# Designing a minibinder for thioredoxin

The target is thioredoxin from Pseudomonadota.

Target sequence: MSDLIKTITDASFEQDVINANKPVLVDFWAEWCGPCRALTPILEEVAATHGEQVTFAKINIDEHPQAPAKFGVMSIPTLILFKNGQVEAVKMGLLSKSQLSAFVESHV

Starting binder sequence: QFYLPPMTEDDNVMFAMKGKSGKPYTVLRGFDKKKKKFIVEVFDENGNLVKRAVSSDADYVLSELEKVLLQ

Computed backbone of the complex, before any changes:
């Protein structure tokens, strides 16, 4: 069981993200999104390096439409870093490993 | 109405979103630093290029993307 990336839902979002005791990076994705599929292995690589400092999570926007609506997610992938239950930073689109690492490192 | 962040000279991103019809598009937004021009390319679900816009005017290029999404 590999749990580097936590699966979250609209129902679990408050507990998993807002009430989390460390920063949470949330990847908003869907099955129809080619760039989202390309991001997954990159997300896993960075989570292996930064998982102690940041919780890495994914939410499917087709199955869980409330969170994307609440945070105005109109395009995917979108990465939102939450700190202390607040939006700290937002990044839109496919990132390289170095770009994702830099995004995480600059905000934690 | 679709809300996308303004384009910048640091744009070099690929993402997907659904248009008004519910059809998914893959979008490449970029900036050509040599020519000082913003670029948008929009691909349909089959990978066919359906829009290419190039201009020094970022708002123009973004509006051309939005036109595809509103169809």
């Amino acid at each position: 069981m590999s749990d580097l990336i936590k699966t979250i839902t609209d129902a679990s979002f408050e507990q998993d993200v807002i009430n989390a005791n460390k920063p949470v990076l949330v990847d908003f994705w869907a099955e129809w999104c080619g760039p989202c599929r390309a991001l997954t292995p990159i997300l896993e690589e960075v989570a292996a390096t930064h998982g102690e400092q940041v919780t890495f999570a994914k939410i499917n926007i087709d199955e869980h439409p409330q969170a994307p609506a609440k945070f105005g997610v109109m395009s995917i992938p979108t990465l939102i870093l939450f700190k202390n239950g607040q939006v700290e930073a937002v990044k839109m689109g496919l990132l390289s490993k170095s770009q994702l690492s830099a995004f995480v490192e600059s905000h934690v | 109405q679709f809300y996308l962040p303004p384009m910048t000279e640091d744009d070099n991103v690929m993402f997907a979103m659904k248009g008004k019809s519910g059809k998914p598009y893959t979008v490449l937004r970029g900036f050509d630093k040599k020519k000082k021009k913003f670029i948008v390319e929009v691909f349909d679900e089959n990978g066919n290029l359906v829009k290419r816009a190039v201009s020094s005017d970022a708002d123009y290029v973004l509006s051309e993307l939005e036109k595809v999404l509103l169809q």

Every structure and binding outcome here comes from a prediction rather than a measurement.

## 1. P24K/E66Y

Is it true that P24K/E66Y makes little difference to the starting design's predicted binding? No, it improves, and this variant becomes the template, the best design so far and the base for further changes.

On the binder's second strand, lysine rests against target W32, as proline did. Helix position 66 has no lasting target contact either way. The new interaction appears elsewhere: a salt bridge from binder K18 to target D62. Removing a proline may let the strands settle into a better position, though neither change is tested alone.

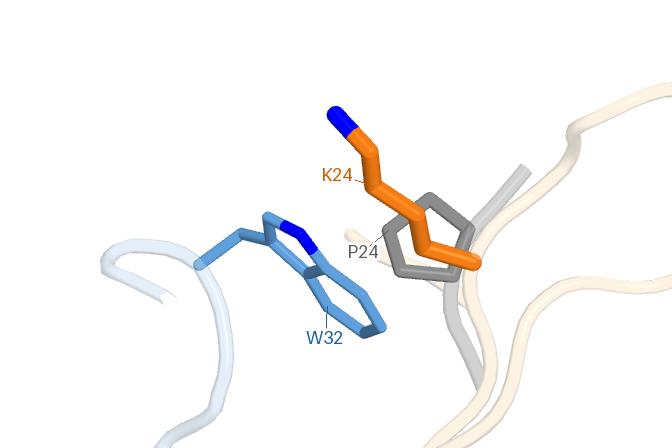
P24K beside target W32, with the old side chain in gray, the new one in orange and the target in blue. The close-ups each come from a single predicted structure, whose polar contacts are dashed; the text counts only contacts that most of the models share.

## 2. F2E/F15L/A16D

Is F2E/F15L/A16D predicted to improve on the template? No, it is a large step backward, with no reliable bound arrangement.

In the template, binder A16 sits on the first strand against target W32 and C33, and its backbone hydrogen-bonds to that of target I76. Binder F15 lies against target S75 and M92, while binder F2 only grazes target M74. A charge in alanine's snug, largely nonpolar site is a plausible problem, as is losing the ring at 15.

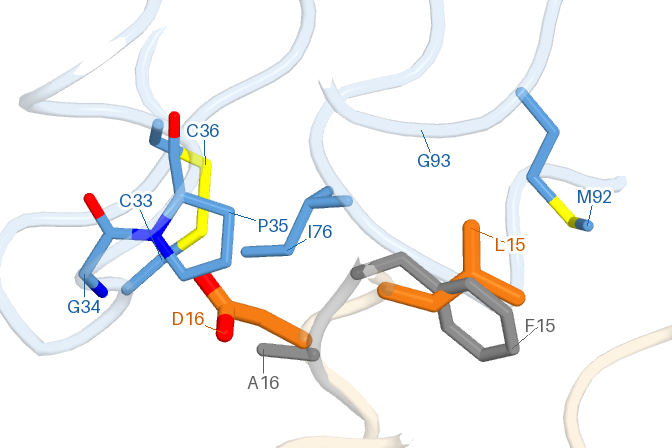
A16D and F15L, overlaid on the template's pose, near target C33, P35, I76 and M92.

## 3. M14I/A16V

If we swap in M14I/A16V, does the predicted hold on the target change? Yes, it loosens greatly.

Both first-strand positions keep their backbone hydrogen bonds. Binder I14 even adds side-chain packing with target L94, and V16 reaches target P35, but binder T26 loses its contact with that proline. These side chains branch close to the backbone and may crowd the strand, so added contacts need not mean a better fit.

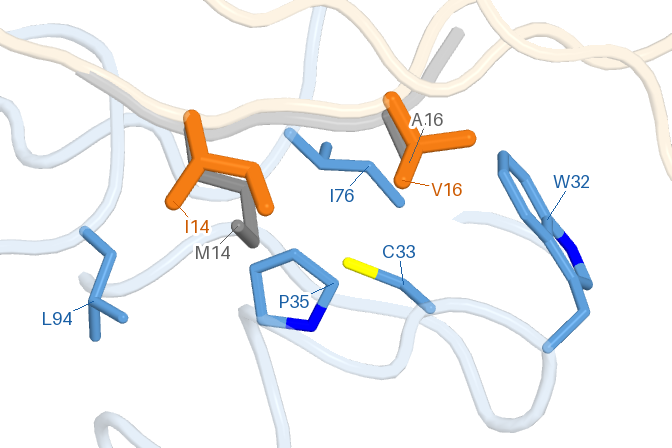
A16V and M14I with target W32, C33, P35, I76 and L94.

## 4. L4N/M14F/K24R

What does L4N/M14F/K24R do to predicted binding strength? It falls sharply.

Binder loop residue L4 brushes target S75 and M92, whereas asparagine makes no lasting contact. Binder F14 stays on target P35 and adds packing with L94, and binder R24 still meets target W32. These modest shifts do not explain so large a loss.

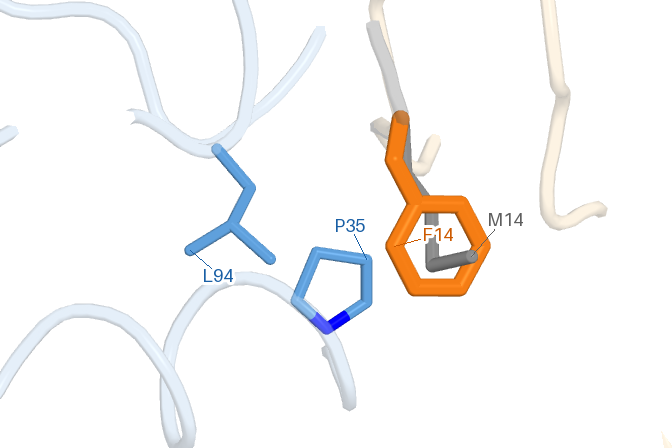
M14F beside target P35 and L94.

## 5. F2I/A16V

Is it true that F2I/A16V leaves predicted binding much the same? No, it deteriorates badly, and no convincing complex emerges.

Binder F2 has only a glancing contact with target M74 to lose, whereas A16 lies close against target W32 and C33. Valine at 16 has now appeared in two large losses, suggesting that even a little extra bulk is unwelcome there.

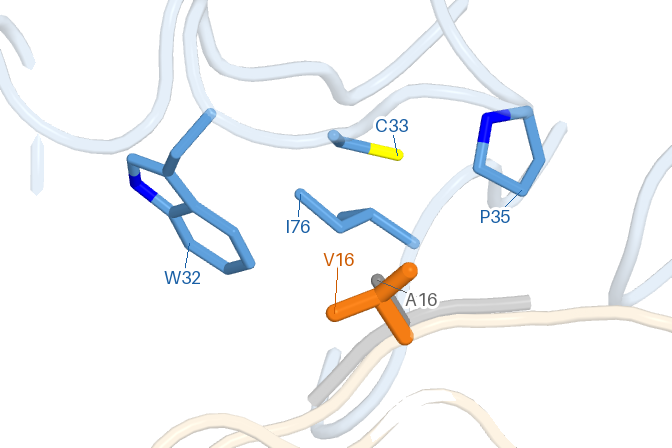
A16V among target W32, C33, P35 and I76.

## 6. Y3M/P5L/K18V

Should we expect Y3M/P5L/K18V to bind better than the template? No, it is a step backward.

Valine at binder position 18 still touches target W32 but has no charge to pair with D62. In the binder's loop, P5L gives up contact with target M92, while position 3 still skims target M74. Either lost interaction could contribute.

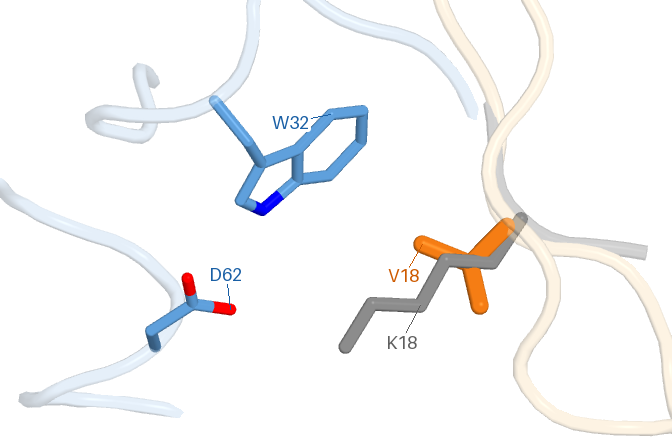
K18V with target W32 and D62.

## 7. P5K/A16Y/R29V

With P5K/A16Y/R29V, is the binder predicted to hold on any differently? Yes, it loses much of its hold and cannot be placed with confidence.

The changes replace binder P5, which leans on target M92, and R29, which just reaches it. They also put a large ring where alanine's methyl group fits against target W32 and C33, making crowding a likely factor.

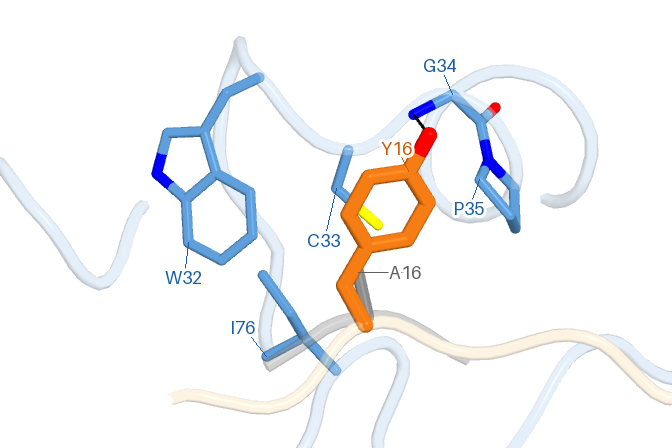
A16Y near target W32, C33, G34, P35 and I76.

## 8. M14I/K18F

How does M14I/K18F affect computed binding strength? It decreases steeply.

Binder F18 keeps contact with target W32 but forfeits the salt bridge to D62. Binder I14 again adds packing with target L94, while binder M17 slips off target M74. Extra hydrophobic contact seems a poor substitute for the interactions lost.

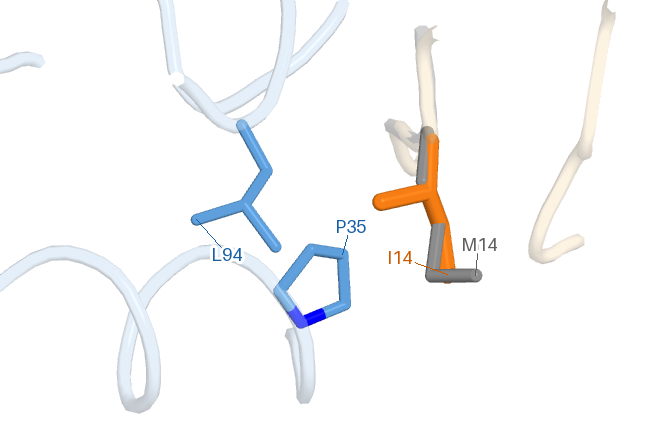
M14I beside target P35 and L94.

## 9. F15A/M17Y

Is predicted binding nearly unchanged by F15A/M17Y? No, it deteriorates greatly.

Binder F15's ring covers target S75 and M92, whereas alanine manages only faint contacts with the nearby surface. Tyrosine at binder position 17 keeps target S75 but misses M74. Both changes thin the first strand's packing, which probably accounts for the loss.

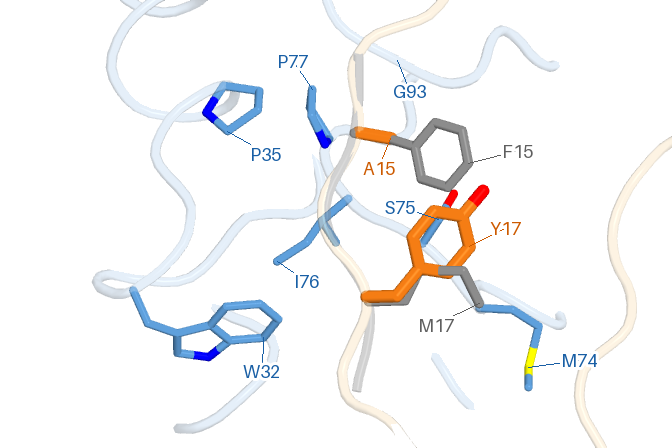
F15A and M17Y with target residues including P35, M74, S75 and I76.

## 10. Y3N/M14D/L28F

Is Y3N/M14D/L28F a predicted improvement on the template? Yes, and it becomes the new template, retaining P24K/E66Y.

The contacts offer no clear reason. Like methionine, binder D14 rests on target P35 and makes a backbone hydrogen bond with target L94. Binder N3 still grazes target M74, and position 28 on the second strand has no steady target contact. A shorter side chain may suit position 14, or F28 may stabilize the binder's fold, but the effects cannot be separated.

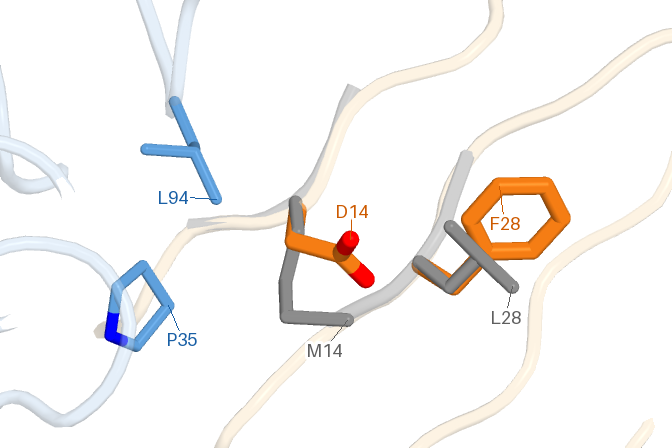
M14D and L28F, shown with target P35 and L94.

## 11. N3L/D14E

If we swap in N3L/D14E, does the modelled grip change? Yes, it weakens.

Binder position 3 still brushes target M74, and E14 keeps the contacts with target P35 and L94, so no lost contact explains this. Glutamate has aspartate's charge but is one carbon longer, hinting that negative charge alone is not enough, although N3L could also be responsible.

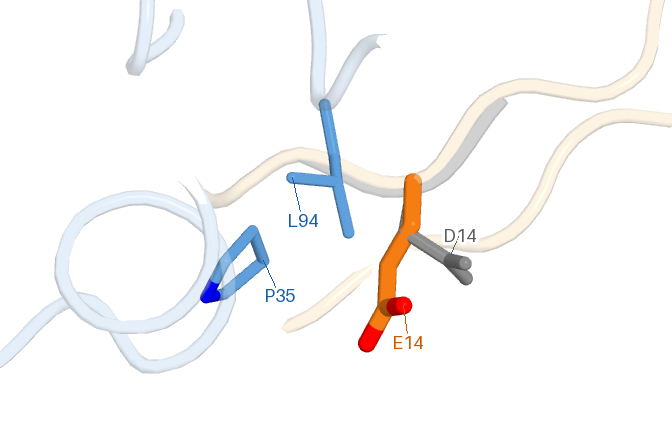
D14E beside target P35 and L94.

## 12. L4K/K24M

What is the impact of L4K/K24M on predicted binding strength? It drops a long way.

Binder M24 stays on target W32, and binder F2 gains a contact with target V90. Lysine at 4, however, loses leucine's light touch on target S75 and M92. As with L4N, a polar replacement accompanies a large loss, so this leucine may help position the loop.

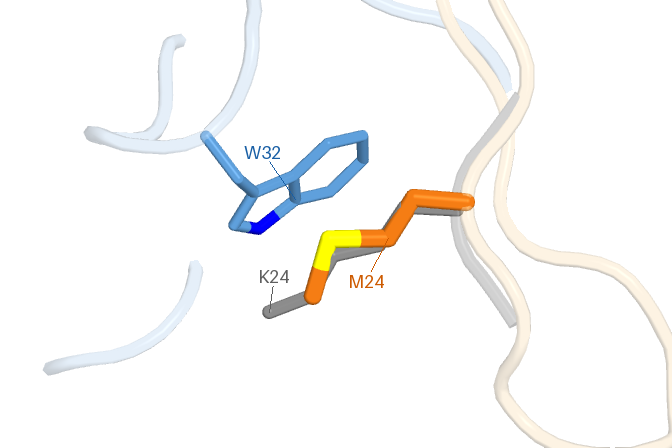
K24M beside target W32.

## 13. L4G/A16E/R29A

Is it true that L4G/A16E/R29A hardly alters predicted binding? No, it gets far worse, leaving no trustworthy pose.

Binder L4 and R29, both lightly touching target M92 in the template, are cut back. Glutamate brings bulk and charge to position 16, next to target W32 and C33. Burying a carboxylate without a partner is costly, which may matter here as with A16D.

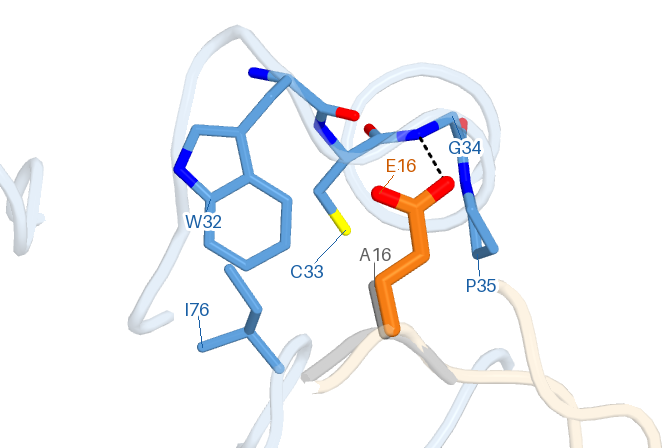
A16E near target W32, C33, G34, P35 and I76.

## 14. Q1W/K24M

Is Q1W/K24M expected to bind better than the template? No, it is a step backward.

The binder's first residue only skims target M74 before and after, and position 24 remains against target W32. The contacts leave the loss unexplained, though two setbacks with K24M and one with K24R tentatively favor lysine.

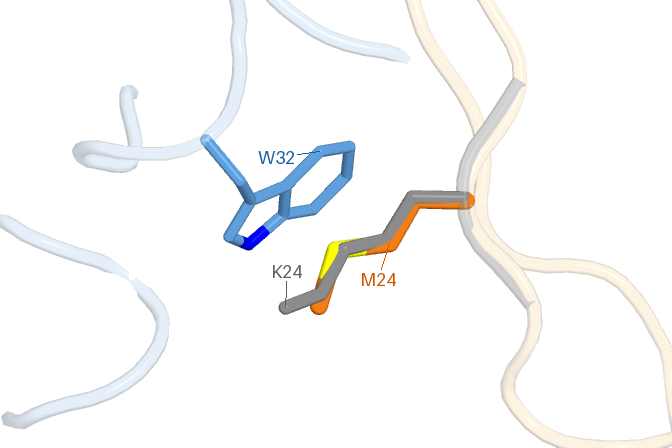
K24M and target W32.

## 15. M17V/T26I

Does M17V/T26I alter the binder's predicted hold? Yes, it holds on far less well.

Valine at binder position 17 touches target S75 but no longer M74, while isoleucine at 26 keeps threonine's contact with target P35. Since tyrosine at 17 also misses M74, methionine's combination of reach and flexibility may be what spans both target residues.

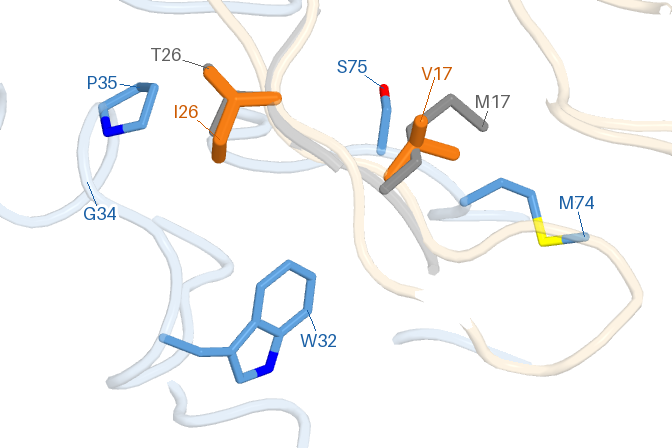
M17V and T26I with target W32, G34, P35, M74 and S75.

## 16. D14N/A16M/K18L

What happens to computed binding strength with D14N/A16M/K18L? It decreases greatly.

Both backbone hydrogen bonds survive, but binder L18 cannot form the salt bridge to target D62. Binder M16 reaches target P35 as N14 and T26 lose contact with it, suggesting that the larger side chain displaces its neighbors. Closer contact between binder R29 and target M92 does not make up the difference.

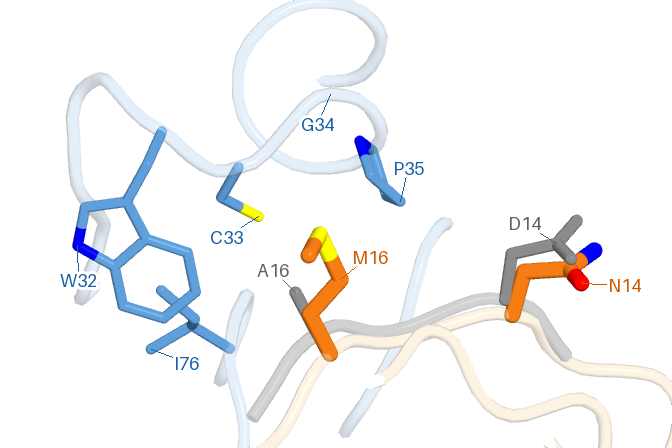
A16M and D14N near target W32, C33, G34, P35 and I76.

## 17. D14M/F15Y/M17V

Does D14M/F15Y/M17V leave predicted binding about where it was? No, it deteriorates.

The restored binder M14 keeps the contacts with target P35 and L94, and binder Y15 covers target S75 and M92 as phenylalanine does. The visible loss is again between position 17 and target M74, although giving up D14 or adding tyrosine's hydroxyl may also count.

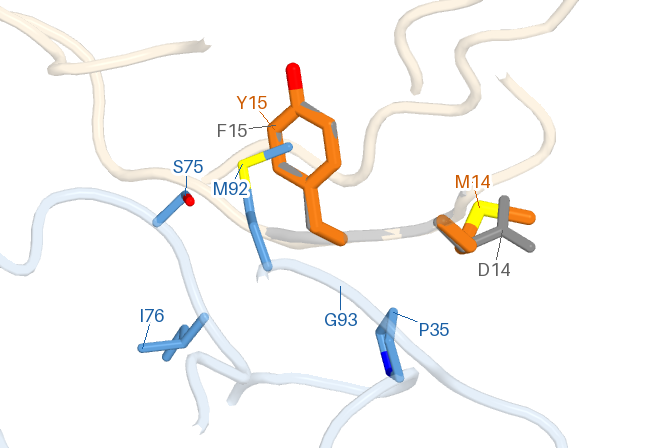
F15Y and D14M with target P35, S75, I76, M92 and G93.

## What this target wants from a binder

The best design is variant 10, which carries Y3N/M14D/P24K/L28F/E66Y. It is predicted to bind far better than the start, with a confidently modelled interface.

Final binder sequence: QFNLPPMTEDDNVDFAMKGKSGKKYTVFRGFDKKKKKFIVEVFDENGNLVKRAVSSDADYVLSELYKVLLQ

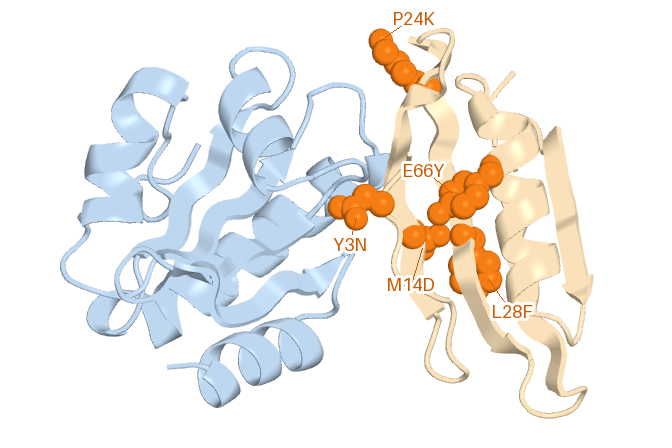
The final complex, with the target in pale blue, the binder in pale orange and side chains that differ from the start as orange spheres.

The predictions favor an interface carried by the binder's first strand, with backbone hydrogen bonds from D14 to target L94 and from A16 to target I76. Around it, binder P5 and V13 meet target M92, binder K24 meets target W32, and binder T26 meets target P35.

Every variant combines changes, so individual preferences are inferences. The strongest is for alanine at 16, against target W32 and C33: every larger or charged replacement accompanies a large predicted loss. The predictions also favor an aromatic ring at 15 over target S75 and M92, a flexible methionine at 17 reaching target M74, and lysine at 18, whose chain lies on target W32 while its charge pairs with target D62. More tentatively, they prefer a short aspartate at 14, lysine at 24 and leucine at 4.

By these predictions, the things to avoid are crowding position 16, trading the salt bridge for a hydrophobic side chain, and stripping away the packing at 15 and 17.